Minibinder design against the intracellular proteinase inhibitor of Planifilum fulgidum

The target is the intracellular proteinase inhibitor from Planifilum fulgidum, or possibly one domain of it.

Target sequence: MAFRLTLENVGESPVRLTDQRARLSVGYLKEEQGVWEQELDALAGVTIPPGKSVQATATWRVDVPPGKYMVFLKGLTFSADGKQKLQDVGLGLFFVP

Starting binder sequence: HAYRIDGNTVIAEFDLPIRDDETGEIIDYRFLRLEVELDDPNYILIPFFSVFDVSSATPEDKRAWQEYVRQAGLEQLAEYLRSQ

Folding the sequences together gives this model.
């Protein structure tokens, strides 16, 4: 299966993503350690102008038991005013049949 | 943060706070919209942070969201959200 991500800049200032690669991470609801992660090279070293977007795809051959998991976009790192800022984004609950 | 579901797509809108290094205060923002689409309908992604943390959500909005979760076979998610 694949996750297709579109990250759009809906603000008025450019978003400058650093060379650090953000990761799409899947884990258990009550555990911090992920069961699967994929680095998103398409999100590294890109500047997103206002009104523009960048796309990334993560493909996973699901190999975990049926159940509920959590999905995060981890390590989204951007440059503002010459300094690096880091943000983790919780995406929600992921259900494996 | 704000989340919604549009078909097989989860859409999250969020801000990136820019903080003053000395005071820790937020002095600016960057604004992003993240769209996540799954290519296999057997897998379901449901946002869990925004639906019940939005104080302006009406009881009707909350009930509709809870029913959507239940219909999708997500009873554990609905119970979790009620416990928040």
């Amino acid at each position: 299966m694949a996750f297709r991500l579109t990250l759009e800049n809906v603000g008025e200032s450019p978003v400058r993503l650093t060379d650090q690669r953000a990761r799409l991470s899947v884990g258990y609801l009550k555990e911090e350690q992920g069961v699967w992660e994929q680095e998103l090279d398409a999100l590294a070293g890109v500047t997103i102008p206002p009104g523009k977007s960048v796309q990334a795809t993560a493909t996973w051959r699901v190999d975990v038991p049926p159940g509920k998991y959590m999905v995060f976009l981890k390590g989204l790192t951007f440059s503002a005013d010459g300094k690096q800022k880091l943000q983790d984004v919780g995406l929600g609950l992921f259900f494996v049949p | 943060h704000a989340y919604r579901i549009d078909g097989n797509t989860v859409i999250a809108e969020f801000d990136l706070p820019i903080r003053d290094d000395e005071t820790g205060e937020i002095i600016d923002y960057r604004f992003l919209r993240l769209e996540v689409e799954l290519d296999d309908p057997n897998y379901i992604l449901i946002p869990f942070f925004s639906v019940f943390d939005v104080s302006s959500a009406t009881p009707e909005d909350k009930r509709a969201w809870q029913e959507y979760v239940r219909q999708a076979g997500l009873e554990q998610l609905a119970e979790y959200l009620r416990s928040q």

Every structure and every effect on binding described here is a computer prediction, not a measurement.

Round 1 makes the replacements D39L, in a binder loop, and S50V, in its fourth strand. The predicted effect is positive. Leu39 keeps the backbone hydrogen bond that Asp39 made to target Ala2, and rests against target Arg4 instead of Met1. Ser50 had no lasting contact, whereas Val50 pairs backbone to backbone with target Gly90, and nearby binder Phe48 gains a similar bond to target Gly92. Valine favors strands, so better pairing is a plausible explanation, though the contributions cannot be separated. Both replacements enter the working design.

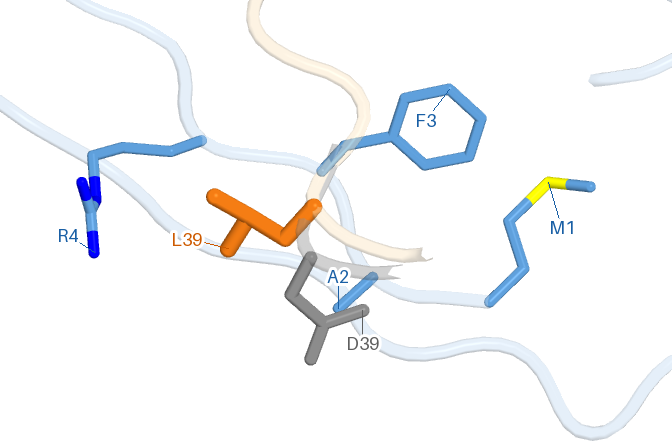
D39L beside target Met1, Ala2, Phe3 and Arg4, with the old side chain in gray, the new one in orange and target residues in blue. In every panel, a dashed line is a polar contact in that particular model; the description keeps to bonds found in a majority of the models.

Round 2 tries V36R in the third strand, L45V in a loop and F48Y in the fourth strand. The predicted effect is strongly negative. Val36 lay against target Leu91, Leu45 against target Gly92, and Phe48 against target Met70, Gly92 and Leu93. The variant cannot be placed reliably on the target, so there are no new contacts to compare. A long, charged arginine in a hydrophobic spot is a reasonable suspect, but only that. The working design stays as it is.

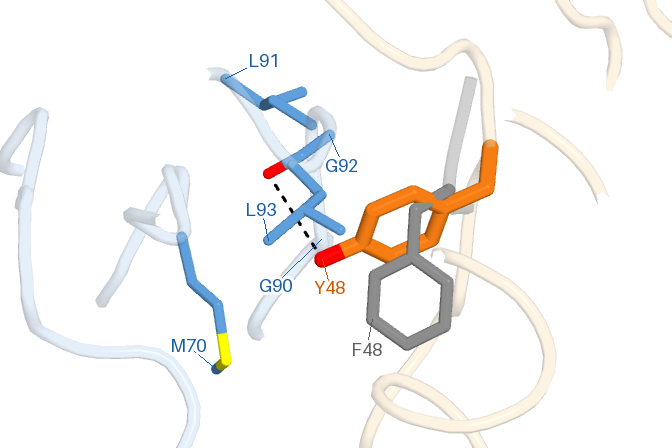
F48Y with target Met70 and Gly90 through Leu93.

Round 3 pairs V51P, in the fourth strand, with K62R, in the helix, and the predicted effect is negative. Val51 only grazed target Gln87, Asp88 and Val89, and Pro51 grazes just Gln87. Neither lysine nor arginine at 62 holds a target contact here. Binder Phe48 loses its backbone bond to target Gly92. Proline lacks an amide hydrogen and restricts the backbone, which may strain this strand. Neither replacement is kept.

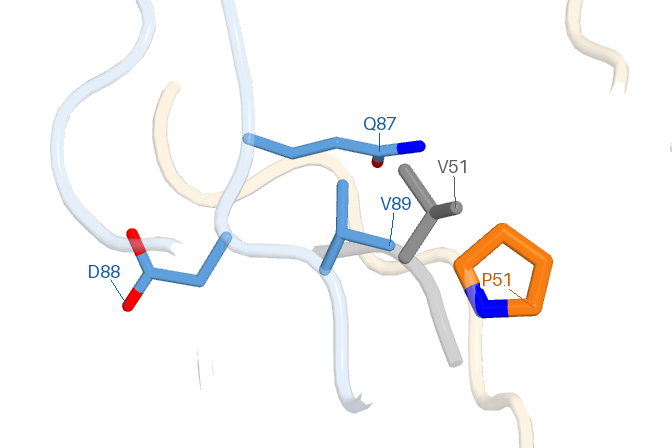
V51P near target Gln87, Asp88 and Val89.

Round 4 introduces L32A in the third strand and F52I in the fourth. Their predicted effect is negative by a wide margin. Leu32 sat against target Leu7 and Val15, while Ala32 hardly reaches the target. Ile52 preserves the backbone bond of Phe52 to target Asp88. Lost hydrophobic packing at 32 is the most visible explanation, though the salt bridge from binder Asp21 to target Lys83 also disappears. The pair is dropped.

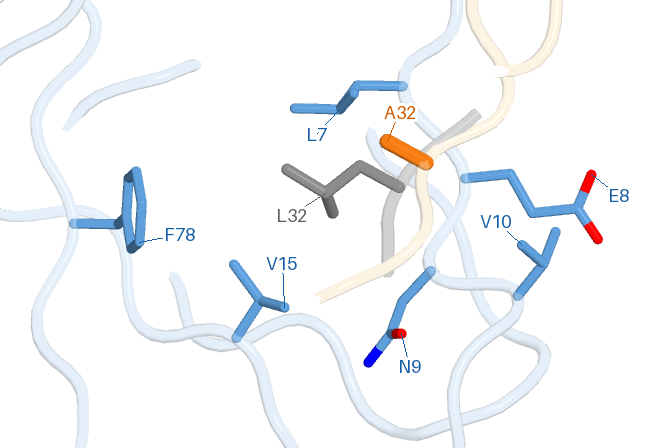
L32A with target Leu7 through Val10, Val15 and Phe78.

Round 5 changes the third strand with L34I and V36Q, giving a negative predicted effect. Ile34 meets the same target residues as Leu34 did: Leu5, Leu7 and Leu91. Gln36 retains the valine's contact with target Leu91 and adds Leu5, while binder Leu32 comes away from target Leu7. A polar amide among leucines may cost more than its extra reach earns, and isoleucine's branching may fit less well. Both are set aside.

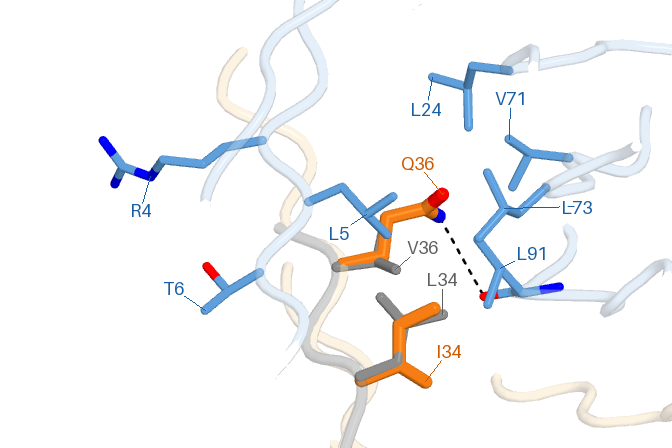
L34I and V36Q among target residues including Leu5, Leu73 and Leu91.

Round 6 combines F14L, in the second strand, with V51P and K62R. The predicted effect is about neutral. Phe14 merely brushed target Leu76 and Gln87, whereas Leu14 settles against target Val89. Pro51 stays at the fringe, and Arg62 now forms a salt bridge with target Asp88. Only F14L distinguishes this variant from round 3, so it appears to offset the cost of the other two, perhaps because the flexible leucine fits where the ring does not. The working design is unchanged.

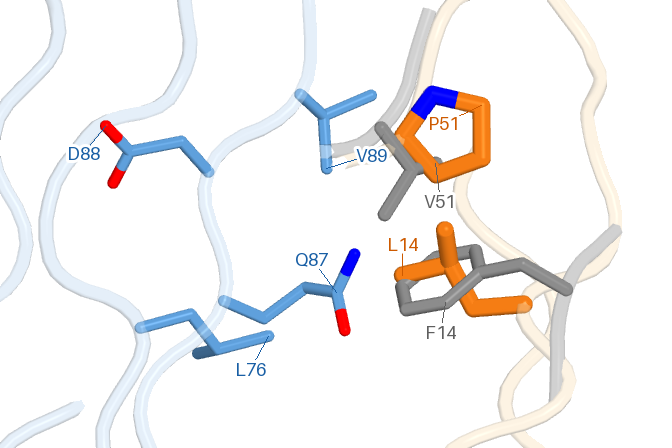
V51P and F14L with target Leu76, Gln87, Asp88 and Val89.

Round 7 brings E35T and L38I to the third strand and D53V to the fourth. Together they have a negative predicted effect. Thr35 keeps the backbone bond to target Thr6 and removes a negative charge that lay near target Glu8. Ile38, like Leu38, contacts target Met1 and Phe3. Val53, however, cannot make the salt bridge that Asp53 had with target Lys85, and that loss may outweigh any relief of repulsion. None is retained.

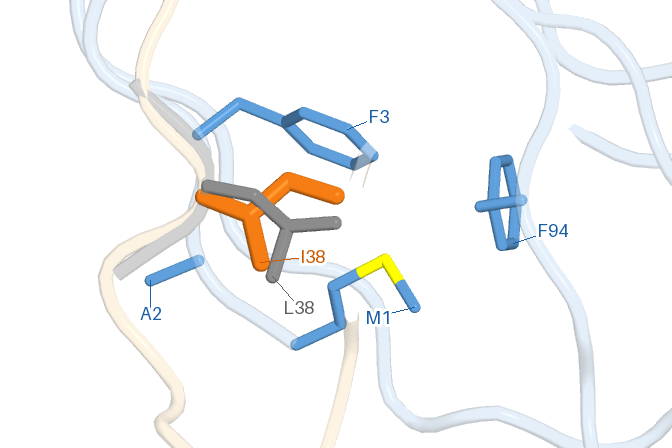
L38I against target Met1, Ala2, Phe3 and Phe94.

Round 8 tests E35D in the third strand with V51I and D53I in the fourth, and the predicted effect comes out negative. Asp35 maintains the backbone bond to target Thr6. Ile51 loses even the valine's faint contacts, and Ile53 gives up the salt bridge to target Lys85 without finding another partner. The bridges from binder Asp21 to target Lys83 and binder Arg33 to target Glu8 also vanish. Weaker charge pairing is a likely contributor, and the replacements are discarded.

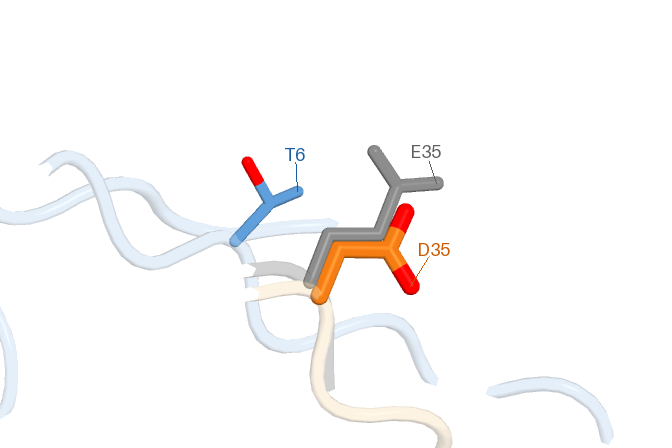
E35D next to target Thr6.

Round 9 consists of R33N in the third strand and F48Y in the fourth. For this pair the predicted effect is negative. Asn33 keeps the backbone bond to target Glu8 and the contact with target Val10, but the arginine's salt bridge to Glu8 is gone. Tyr48 preserves the backbone pairing with target Leu91 and Gly92 while losing contact with Leu93. Either loss could matter. The complex still forms in the model, so F48Y alone probably does not explain round 2. The working design stands.

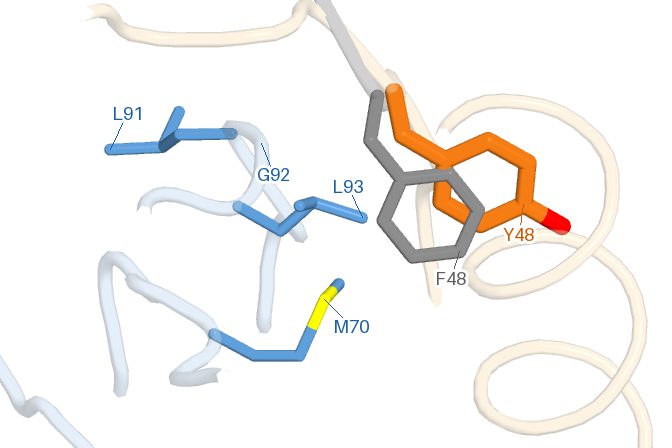
F48Y beside target Met70, Leu91, Gly92 and Leu93.

Round 10 applies V50S, restoring the starting serine, and F52I, both in the fourth strand. The pair's predicted effect is negative. The backbone bonds from position 50 to target Gly90, from 52 to target Asp88 and from binder Phe48 to target Gly92 all disappear. Ile52 held its bond in round 4, with valine at 50, which suggests that Val50 helps keep this strand paired. Val50 and Phe52 remain.

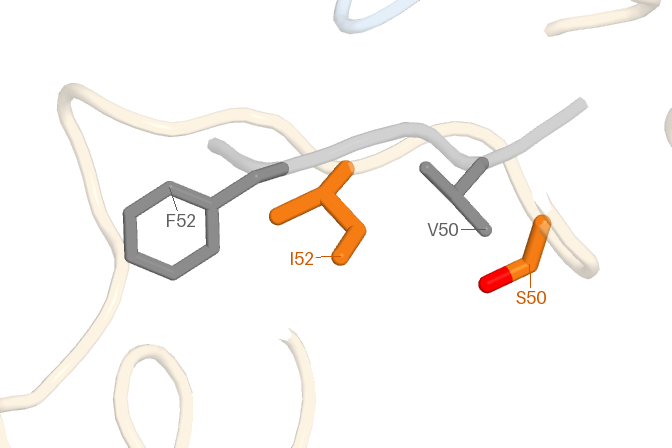
F52I and V50S with the old binder laid onto the new pose, where no target residue is close enough to be drawn.

Round 11 makes R33V in the third strand and S55F in the loop after the fourth. The result is a negative predicted effect. Val33 retains the backbone bond to target Glu8 and the contact with target Val10 but, like asparagine, forfeits the salt bridge. Ser55 both touched and hydrogen-bonded to target Leu86. Phe55 does neither, and binder Val54 loses its bond to Leu86 too, so the bulky ring may dislodge this loop. Neither goes forward.

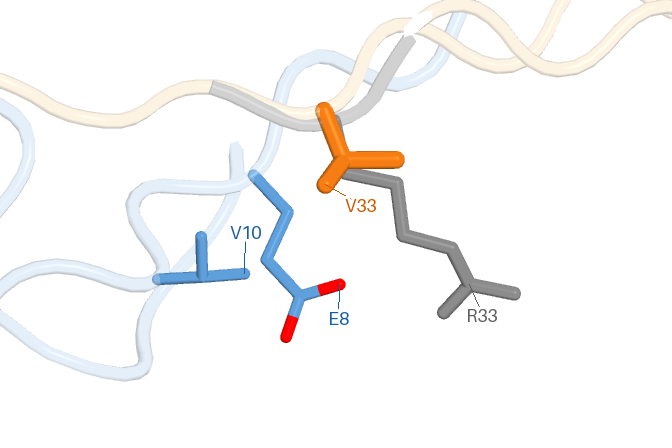
R33V with target Glu8 and Val10.

Round 12 tries Y43M in a loop and L77V in the helix, for a predicted effect that is negative. Tyr43 spanned target Met1 and Pro97, while Met43 reaches only Met1. Val77 keeps the leucine's contacts with target Lys68, Leu93 and Phe95, but elsewhere on the helix binder Gln76 leaves target Leu93 and binder Val69 leaves target Phe72. The smaller side chains may cover this surface less well. The pair is not adopted.

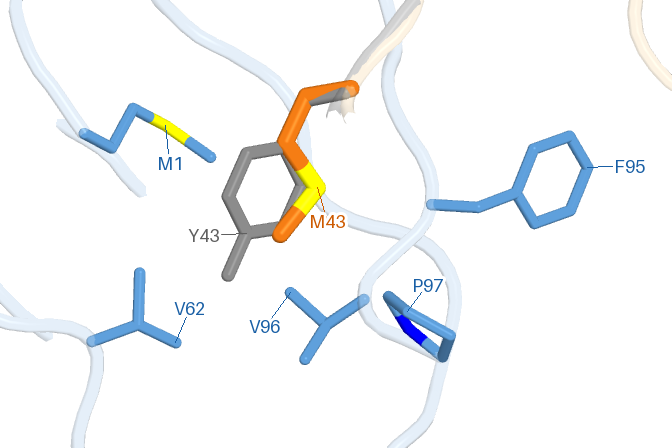
Y43M with target Met1, Val62, Phe95, Val96 and Pro97.

Round 13 puts F49I in the fourth strand and Q66N and L74K in the helix. The predicted effect of the three is positive. Position 49 switches its packing from target Val89 to Leu91. Asn66 touches target Glu32, as Gln66 did, and adds a hydrogen bond to it. Lys74 lies against target Leu29, which Leu74 scarcely reached, and binder Arg70 gains contact with target Glu31 and Glu32. Polar and basic residues plausibly suit this acidic target loop, though no single replacement can be credited. All three join the working design.

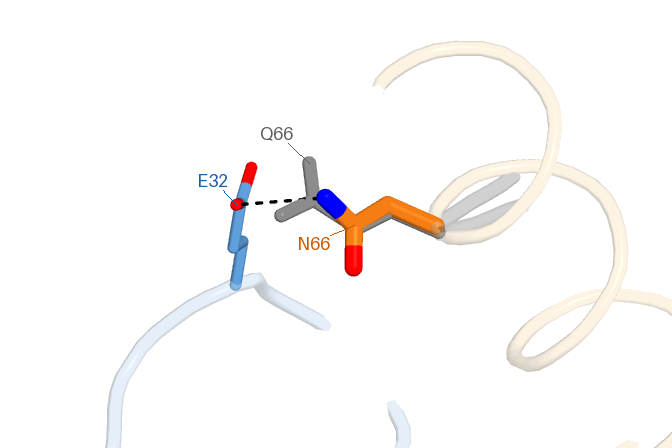
Q66N beside target Glu32.

Round 14 combines V51P in the fourth strand with N66L in the helix. Here the predicted effect is large and negative. Pro51 loses the valine's marginal contacts, and binder Phe48 loses its backbone bond to target Leu91. Leucine's side chain cannot hydrogen-bond, and Leu66 abandons target Glu32 altogether. Removing that polar contact probably adds to the strain suspected for proline. The working design keeps Val51 and Asn66.

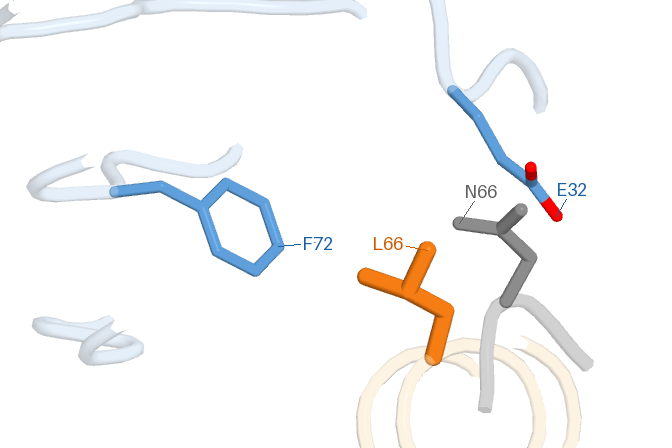
N66L with target Glu32 and Phe72.

Round 15 places E35Q in the third strand, F52W in the fourth and L77Q in the helix, with a negative predicted effect. Gln35 and Trp52 preserve the backbone bonds to target Thr6 and Asp88, respectively. Gln77 still contacts target Lys68 and Phe95 and adds a hydrogen bond to Lys68. Binder Phe48 slips off target Leu93, but the contacts give no clear cause for the decline. The set is left behind.

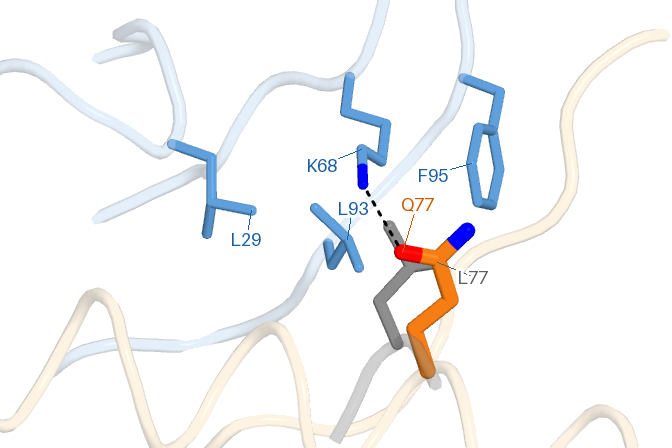
L77Q among target Leu29, Lys68, Leu93 and Phe95.

Round 16 tests F14Y in the second strand, Y43H in a loop and L77Q in the helix. Negative is the direction of the predicted effect. Tyr14 leans on target Gln87 in place of the phenylalanine's faint contact with Val89. His43 loses the tyrosine's packing on target Met1 and Pro97, and Gln77 holds only target Phe95. Binder Phe48 also loses its backbone pairing. As in round 12, the larger tyrosine seems the better fit at 43. Nothing is carried forward.

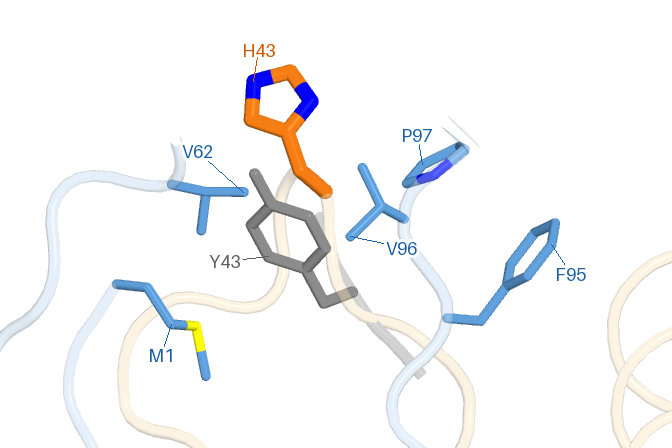
Y43H with target Met1, Val62, Phe95, Val96 and Pro97.

Round 17 introduces D21A in a loop, R30K in the third strand and L77R in the helix. The predicted effect is sharply negative. Ala21 still touches target Lys83 but has no charge to complement it. Lys30 keeps much of the arginine's contact with target Ser13, Pro14 and Val15. Arg77 gives up the leucine's packing on target Phe95 and sets a positive charge beside target Lys68, a plausible source of the damage, though not an isolated one. All three are dropped.

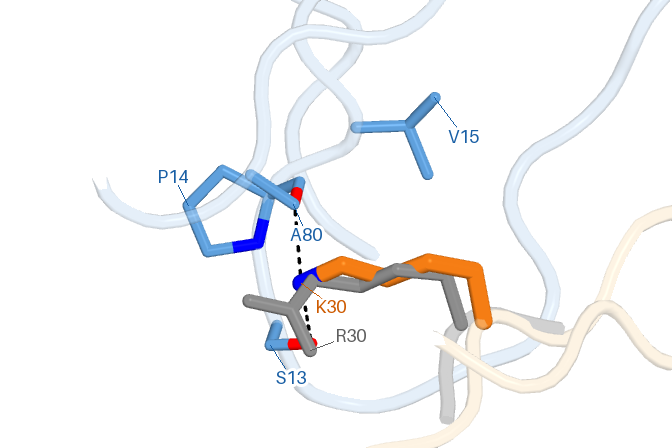
R30K with target Ser13, Pro14, Val15 and Ala80.

Round 18 pairs F14L, in the second strand, with V54A, in the loop after the fourth. The predicted effect is positive. Phe14 only skimmed target Val89, whereas Leu14 nestles against both Val89 and target Phe78. Ala54 keeps the backbone bond and packing with target Leu86 while shedding the valine's contacts with target Gln87 and Asp88, and binder Phe52 now lies against Asp88. Round 6 supports a benefit from Leu14, but the share of Ala54 is unknown. Both enter the working design.

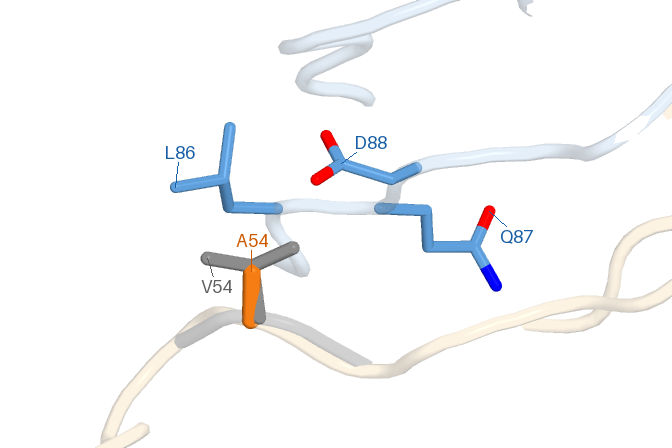
V54A beside target Leu86, Gln87 and Asp88.

This is the best design of the run, carrying F14L, D39L, F49I, S50V, V54A, Q66N and L74K. It is predicted to be far better than the start, and its interface is modelled with confidence.

Final binder sequence: HAYRIDGNTVIAELDLPIRDDETGEIIDYRFLRLEVELLDPNYILIPFIVVFDASSATPEDKRAWNEYVRQAGKEQLAEYLRSQ

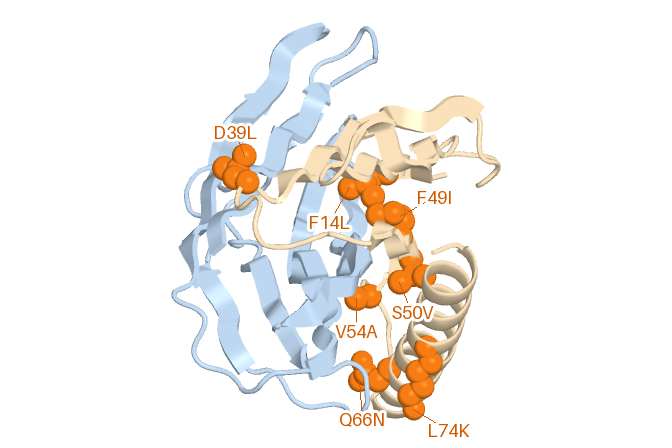
The whole final complex, with the target in pale blue, the binder in pale orange and side chains that differ from the start as orange spheres.

For this target, the predictions favor a binder that pairs backbone to backbone along two stretches. Binder positions 33 to 39 run along target Glu8 to Ala2, and positions 46 to 54 along target Leu93 to Leu86. The second pairing loosens in many poorer variants, and it appears best served by strand-friendly Val50 and no proline at 51.

Hydrophobic side chains are favored over the target's nonpolar strand residues: binder Leu14 on Phe78 and Val89, Leu32 on Leu7 and Val15, Leu34 and Val36 around Leu5, Ile49 on Leu91, and Phe48 on Leu93. Binder Tyr43 covers target Met1 and Pro97, and binder Leu77 covers target Phe95. Around these, the predictions favor polar complementarity: binder Arg33 with target Glu8, the acidic Asp21 and Asp53 near target Lys83 and Lys85, and binder Asn66 and Arg70 at the target's acidic Glu31 and Glu32.

They disfavor shrinking the side chain at 32 or 43, polar or charged residues at 36 and 77, a bulky ring at 55, a hydrophobic residue at 66, and removing the charge at 21, 33 or 53. Because every round changes several positions at once, these preferences are inferences from combinations.